# Side-chain swaps in a minibinder against hypoxanthine phosphoribosyltransferase

Target, hypoxanthine phosphoribosyltransferase: MKNDIKTTLVTKEELEQRVKAIGAQITEDYRGKELVLVGVLKGAFMFLGDLARSIEIPLEVDFMAVSSYGHSTVSSGVVKILKDLDLEIEGKDILIVEDIIDTGLTLSYLVNNLKSRGASSVKICTLLDKPERRKVQVEIKYKGFDIPDEFVVGYGIDYAEKYRNYPEVAVLKEETYNK

Starting minibinder, 67 residues: RMTLDQFFRLVEFKRLVVQFKADTGKTDFTREELEDWFRRNGIDPDRFFRLFRDLGKGDFWFDLFRR

The target site combined a hydrophobic patch (Leu41, Phe45, Met46, Leu48, Val61, Phe63) with charged residues including Lys42, Asp50, Asp86 and Arg164. The binder met it mainly through helices 1 and 4. All structures were predicted, and every effect came from comparing computed interfaces rather than from measurement. Each variant was built on the baseline, the best design up to that point, and swaps always refer to binder residues.

## p.Val18Glu + p.Leu64Val

Val18 in helix 1 touched target Arg164 and Asn165, while Leu64 in helix 4 touched target Leu41 and Lys42. In predicted binding, the advantage went to the variant, which became the baseline.

Glu18 formed a salt bridge with Arg164, and Val64 kept the leucine's partners. Binder Lys21 gained a hydrogen bond to the backbone of target Glu161, though it also neared the like-charged Arg164, and binder Thr27 reached target Lys162. The new charge pair plausibly helped, but neither swap was tested alone.

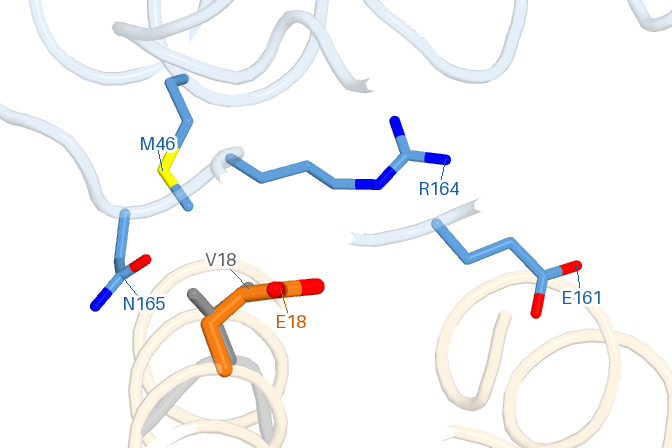
Close-up of p.Val18Glu, with the old side chain gray, the new one orange, and target Met46, Glu161, Arg164 and Asn165 blue. These views use one predicted model apiece and draw its polar contacts as dashes; the description keeps to bonds found in a majority of the models.

## p.Arg67Trp

The terminal Arg67 formed a salt bridge with target Glu161 and a backbone hydrogen bond with target Arg164, while lying near the positive target Lys42. The variant's predicted affinity was far lower than the baseline's.

No reliable bound arrangement emerged. Neutral tryptophan could not keep the salt bridge, which probably mattered more than any relief of repulsion from Lys42.

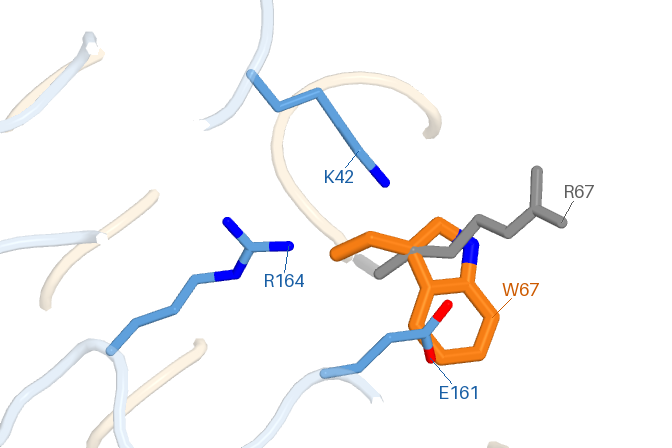
p.Arg67Trp overlaid on the baseline pose, with target Lys42, Glu161 and Arg164.

## p.Phe7Tyr

Phe7 in helix 1 sat among target Phe45, Leu48, Gly49, Val61 and Phe63. Benchmarked against the baseline, the variant ranked far lower for predicted binding.

Its placement was uncertain. The added hydroxyl may have crowded this nonpolar pocket or been buried without a hydrogen-bond partner.

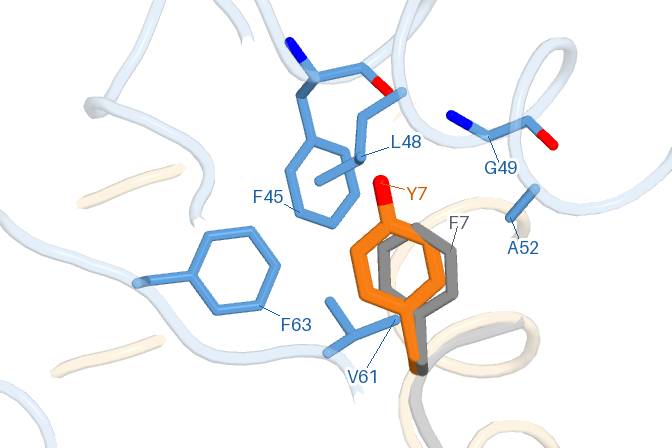
p.Phe7Tyr overlaid on the baseline pose, with target Phe45, Leu48, Val61 and Phe63.

## p.Leu10Phe + p.Arg67Gln

Leu10 in helix 1 rested against target Phe45, and Arg67 paired with target Glu161. In this variant, the modelled interaction was greatly weakened.

No dependable complex was obtained. Glutamine, like tryptophan, removed the charge at position 67, although a bulkier ring at position 10 could also have been responsible.

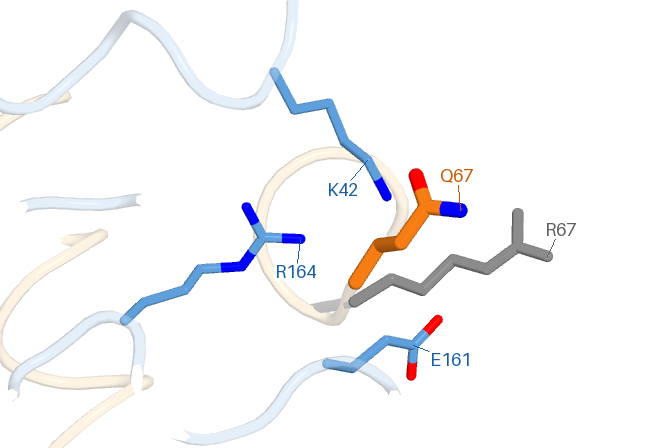
p.Arg67Gln overlaid on the baseline pose, with target Lys42, Glu161 and Arg164.

## p.Glu18Tyr + p.Thr27Arg

Glu18 held the salt bridge to target Arg164, and the loop residue Thr27 touched target Lys162. In the prediction, the variant looked like a worse binder than the baseline.

Its contacts could not be assigned with confidence. Tyrosine gave up the negative charge and arginine put a positive one near Lys162, so either could have hurt.

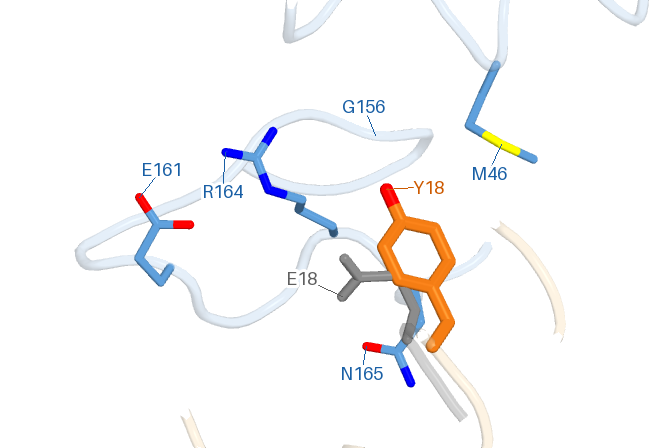
p.Glu18Tyr with target Met46, Glu161, Arg164 and Asn165.

## p.Arg1Val + p.Leu4His

Arg1, in the opening loop, touched target Leu87, and Leu4 in helix 1 touched target Leu59. The computed binding comparison favored the baseline by a wide margin.

The variant found no convincing position. Valine may have been too short to reach Leu87, or histidine too polar for Leu59.

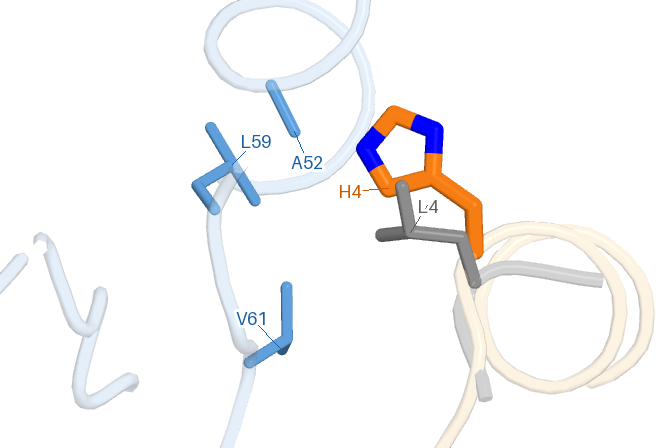
p.Leu4His with target Ala52, Leu59 and Val61.

## p.Lys14Pro

Lys14 lay within helix 1, close to the like-charged target Arg164. The variant's expected affinity fell far below the baseline's.

The binding mode was unresolved. Proline lacks a backbone amide hydrogen and probably distorted this interface helix, outweighing any benefit from removing the charge.

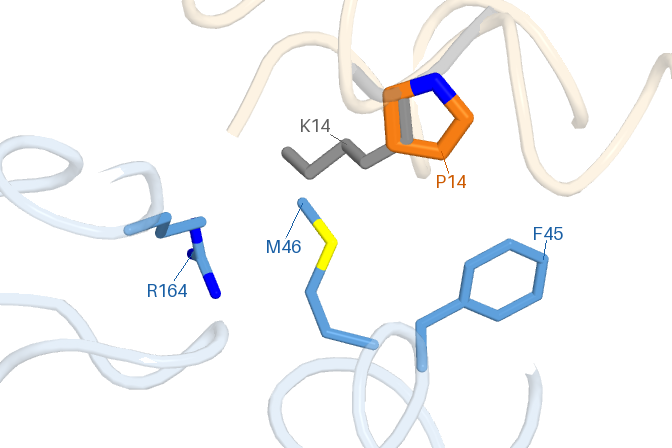
p.Lys14Pro overlaid on the baseline pose, with target Phe45, Met46 and Arg164.

## p.Phe62Trp

Phe62 in helix 4 had no consistent contact with the target. The variant ranked higher than the baseline for predicted binding and replaced it, carrying Glu18, Trp62 and Val64 forward.

Trp62 made no consistent contact either. Elsewhere, binder Lys21 and Thr27 settled against target Glu161, and binder Lys57 was no longer close to the like-charged target Lys83. The larger ring may have adjusted the binder's own packing, but no direct contact explained the gain.

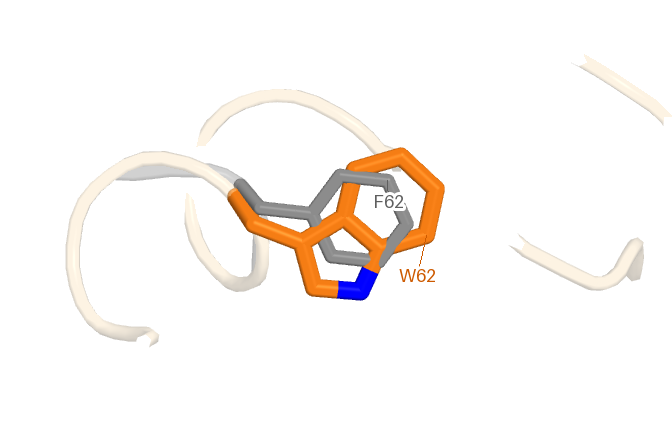
p.Phe62Trp, with no target residue close enough to be drawn.

## p.Val64Asp

Val64 lay against target Leu41 and Lys42. The swap severely weakened the predicted interaction.

No trustworthy complex resulted. Although aspartate might have paired with Lys42, leucine and valine had both been accommodated here, suggesting that nonpolar contact with Leu41 mattered more.

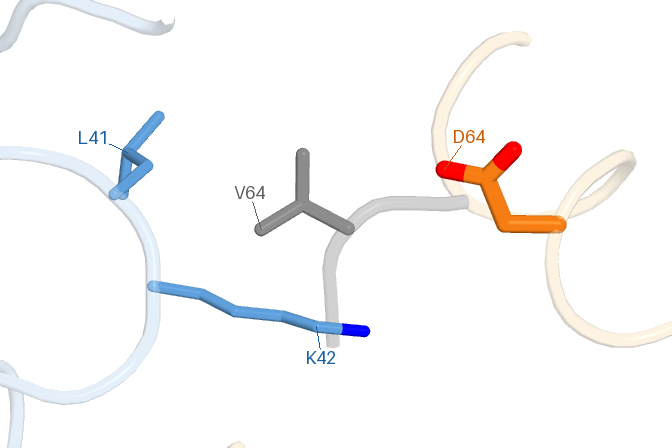
p.Val64Asp overlaid on the baseline pose, with target Leu41 and Lys42.

## p.Phe60His

Phe60 in helix 4 contacted target Leu41 and Lys83. As modelled, the variant looked like a much worse binder than the baseline.

Its position on the target was unclear. The smaller, more polar ring was probably a poorer match for Leu41 and the aliphatic part of Lys83.

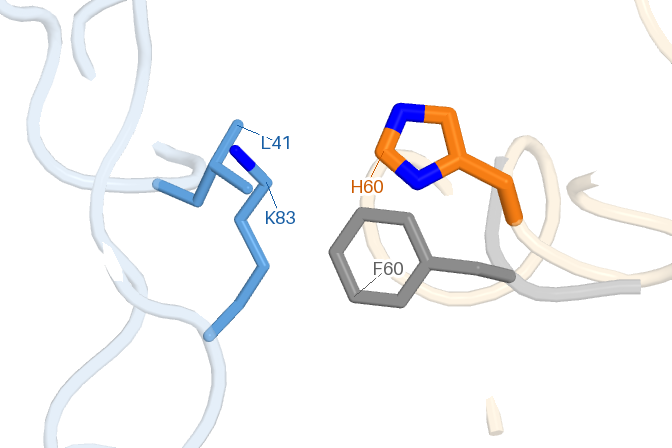
p.Phe60His overlaid on the baseline pose, with target Leu41 and Lys83.

## p.Glu18Val + p.Gly58Pro

Glu18 paired with target Arg164, whereas Gly58, in the loop before helix 4, had no lasting target contact. The baseline held a large advantage in predicted binding.

The variant could not be placed reliably. Restoring valine removed the salt bridge, but the starting design had formed an interface with Val18, so proline's restriction of the loop may have contributed substantially.

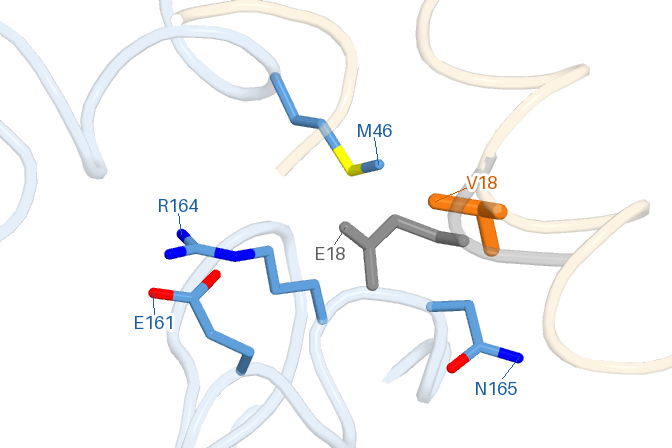
p.Glu18Val with target Met46, Glu161, Arg164 and Asn165.

## p.Phe7Met + p.Phe8Met

Phe7 occupied the pocket beside target Phe45 and Phe63, and its helix neighbor Phe8 lay against target Ala52 and Arg53. The variant's computed affinity was much lower than the baseline's.

No well-defined interface appeared. Methionine is hydrophobic but flexible, so a rigid, flat ring may have been needed at either position or both.

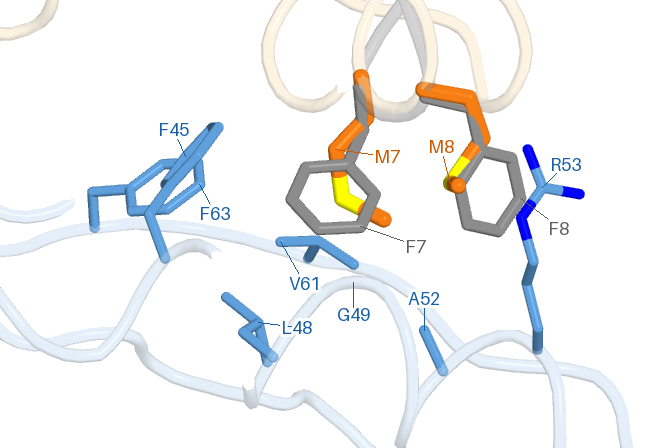
p.Phe7Met + p.Phe8Met overlaid on the baseline pose, with target Phe45, Ala52, Arg53 and Phe63.

## p.Phe7Arg

Phe7 faced nonpolar target side chains, including Leu48 and Val61. Against the baseline, the variant ranked far lower for predicted binding.

Its bound geometry was uncertain. Burying a charge here was probably costly, consistent with a pocket suited to a wholly nonpolar ring.

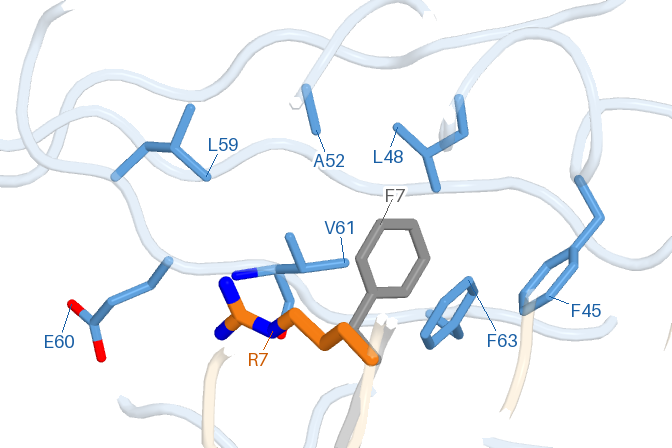
p.Phe7Arg overlaid on the baseline pose, with target Phe45, Leu48, Val61 and Phe63.

## p.Arg1Val + p.Glu18Trp

Arg1 touched target Leu87, and Glu18 was paired with target Arg164. The computed interaction was sharply weakened in this variant.

No credible arrangement was found. Every replacement of Glu18 lost the acidic group and fared worse, but each came with another swap, and Val1 had also appeared in an earlier weakened variant.

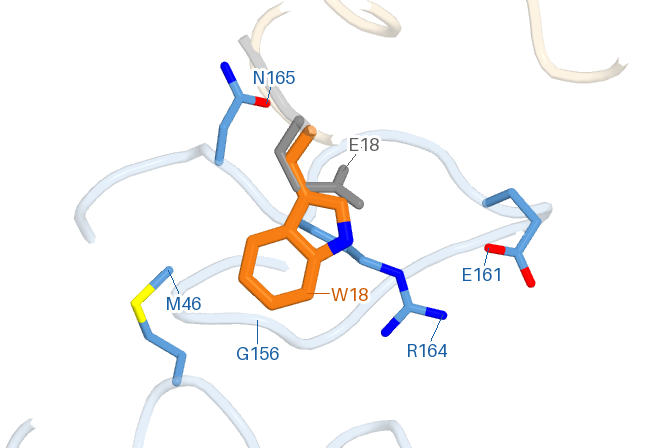
p.Glu18Trp with target Met46, Glu161, Arg164 and Asn165.

## p.Phe8Asp

Phe8 covered target Ala52 and Arg53. The variant was predicted to be a far worse binder than the baseline.

Its contacts were undetermined. Any attraction to Arg53 apparently could not replace the ring's broad surface, and aspartate is also a poor helix former.

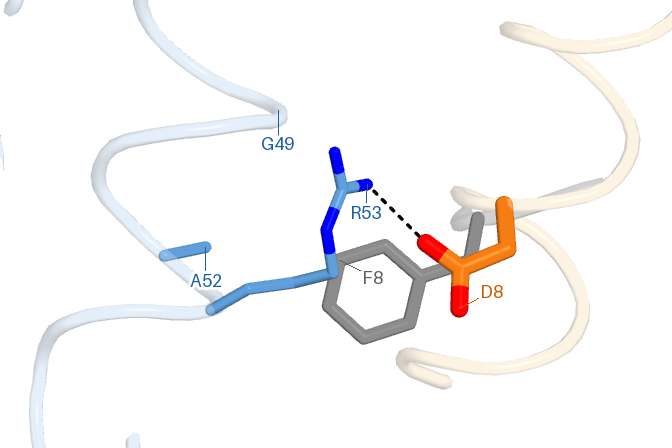
p.Phe8Asp with target Gly49, Ala52 and Arg53.

## p.Phe7Tyr with Trp62 present

This swap was repeated on the newer baseline, where Phe7 still sat between target Phe45, Leu48, Gly49, Val61 and Phe63. Predicted binding strongly favored the baseline.

Again no reliable complex emerged, suggesting that Trp62 had not made the pocket more tolerant of a hydroxyl.

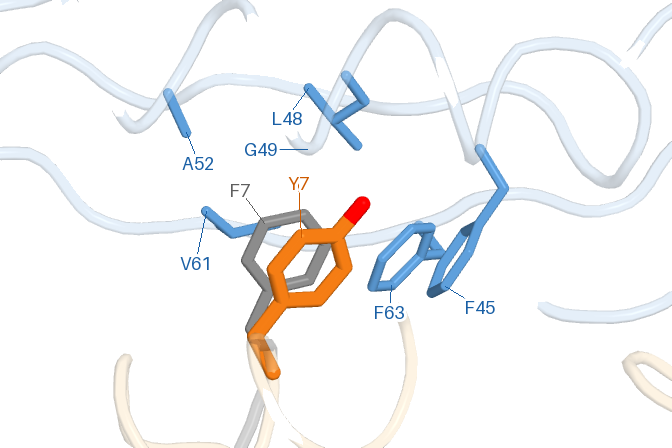
p.Phe7Tyr overlaid on the baseline pose, with target Phe45, Leu48, Val61 and Phe63.

## p.Phe65Leu

Phe65 in helix 4 rested against target Phe45. The variant's predicted affinity was far higher than the baseline's, and the swap was kept.

Leu65 retained that contact, and binder Trp61 now reached Phe45 too, while binder Lys21 lost its packing against target Glu161. The smaller leucine may have left room for Trp61 to close around the target ring.

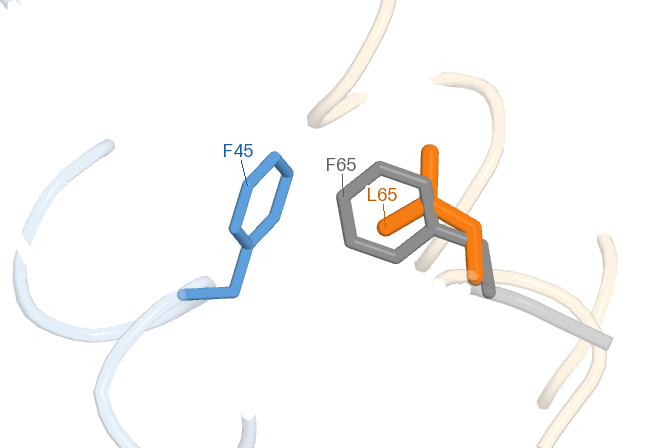
p.Phe65Leu with target Phe45.

## The resulting design

The best design carried p.Val18Glu + p.Phe62Trp + p.Leu64Val + p.Phe65Leu. It had a confidently modelled interface and ranked far above the start for predicted binding.

Final sequence: RMTLDQFFRLVEFKRLVEQFKADTGKTDFTREELEDWFRRNGIDPDRFFRLFRDLGKGDFWWDVLRR

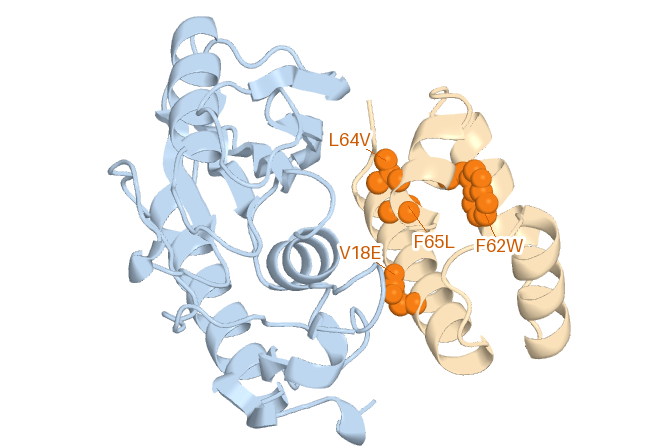
The whole final complex, with the target pale blue, the binder pale orange and the changed side chains as orange spheres.

## What the predictions favored

The predictions favored a closely fitted hydrophobic core around target Phe45, formed by binder Phe7, Leu10, Val11, Trp61 and Leu65. Position 7 preferred phenylalanine, whereas position 65 did better with leucine. Beside this core, they favored nonpolar rings at positions 8 and 60 and an aliphatic side chain at 64. Tryptophan at 62 helped without steady target contact.

At the rim, the favored design paired binder Arg67 with target Glu161 and binder Glu18 with target Arg164, although the glutamate's contribution was never isolated. Binder Arg1, Arg15 and Lys57 also formed salt bridges with target Glu60, Asp50 and Asp86, respectively, none of them tested alone.

The predictions argued against polar or charged groups at positions 7, 8, 60 and 64, proline within helix 1, and loss of the arginine at 67. An opposite charge nearby on the target did not appear to justify giving up a hydrophobic contact.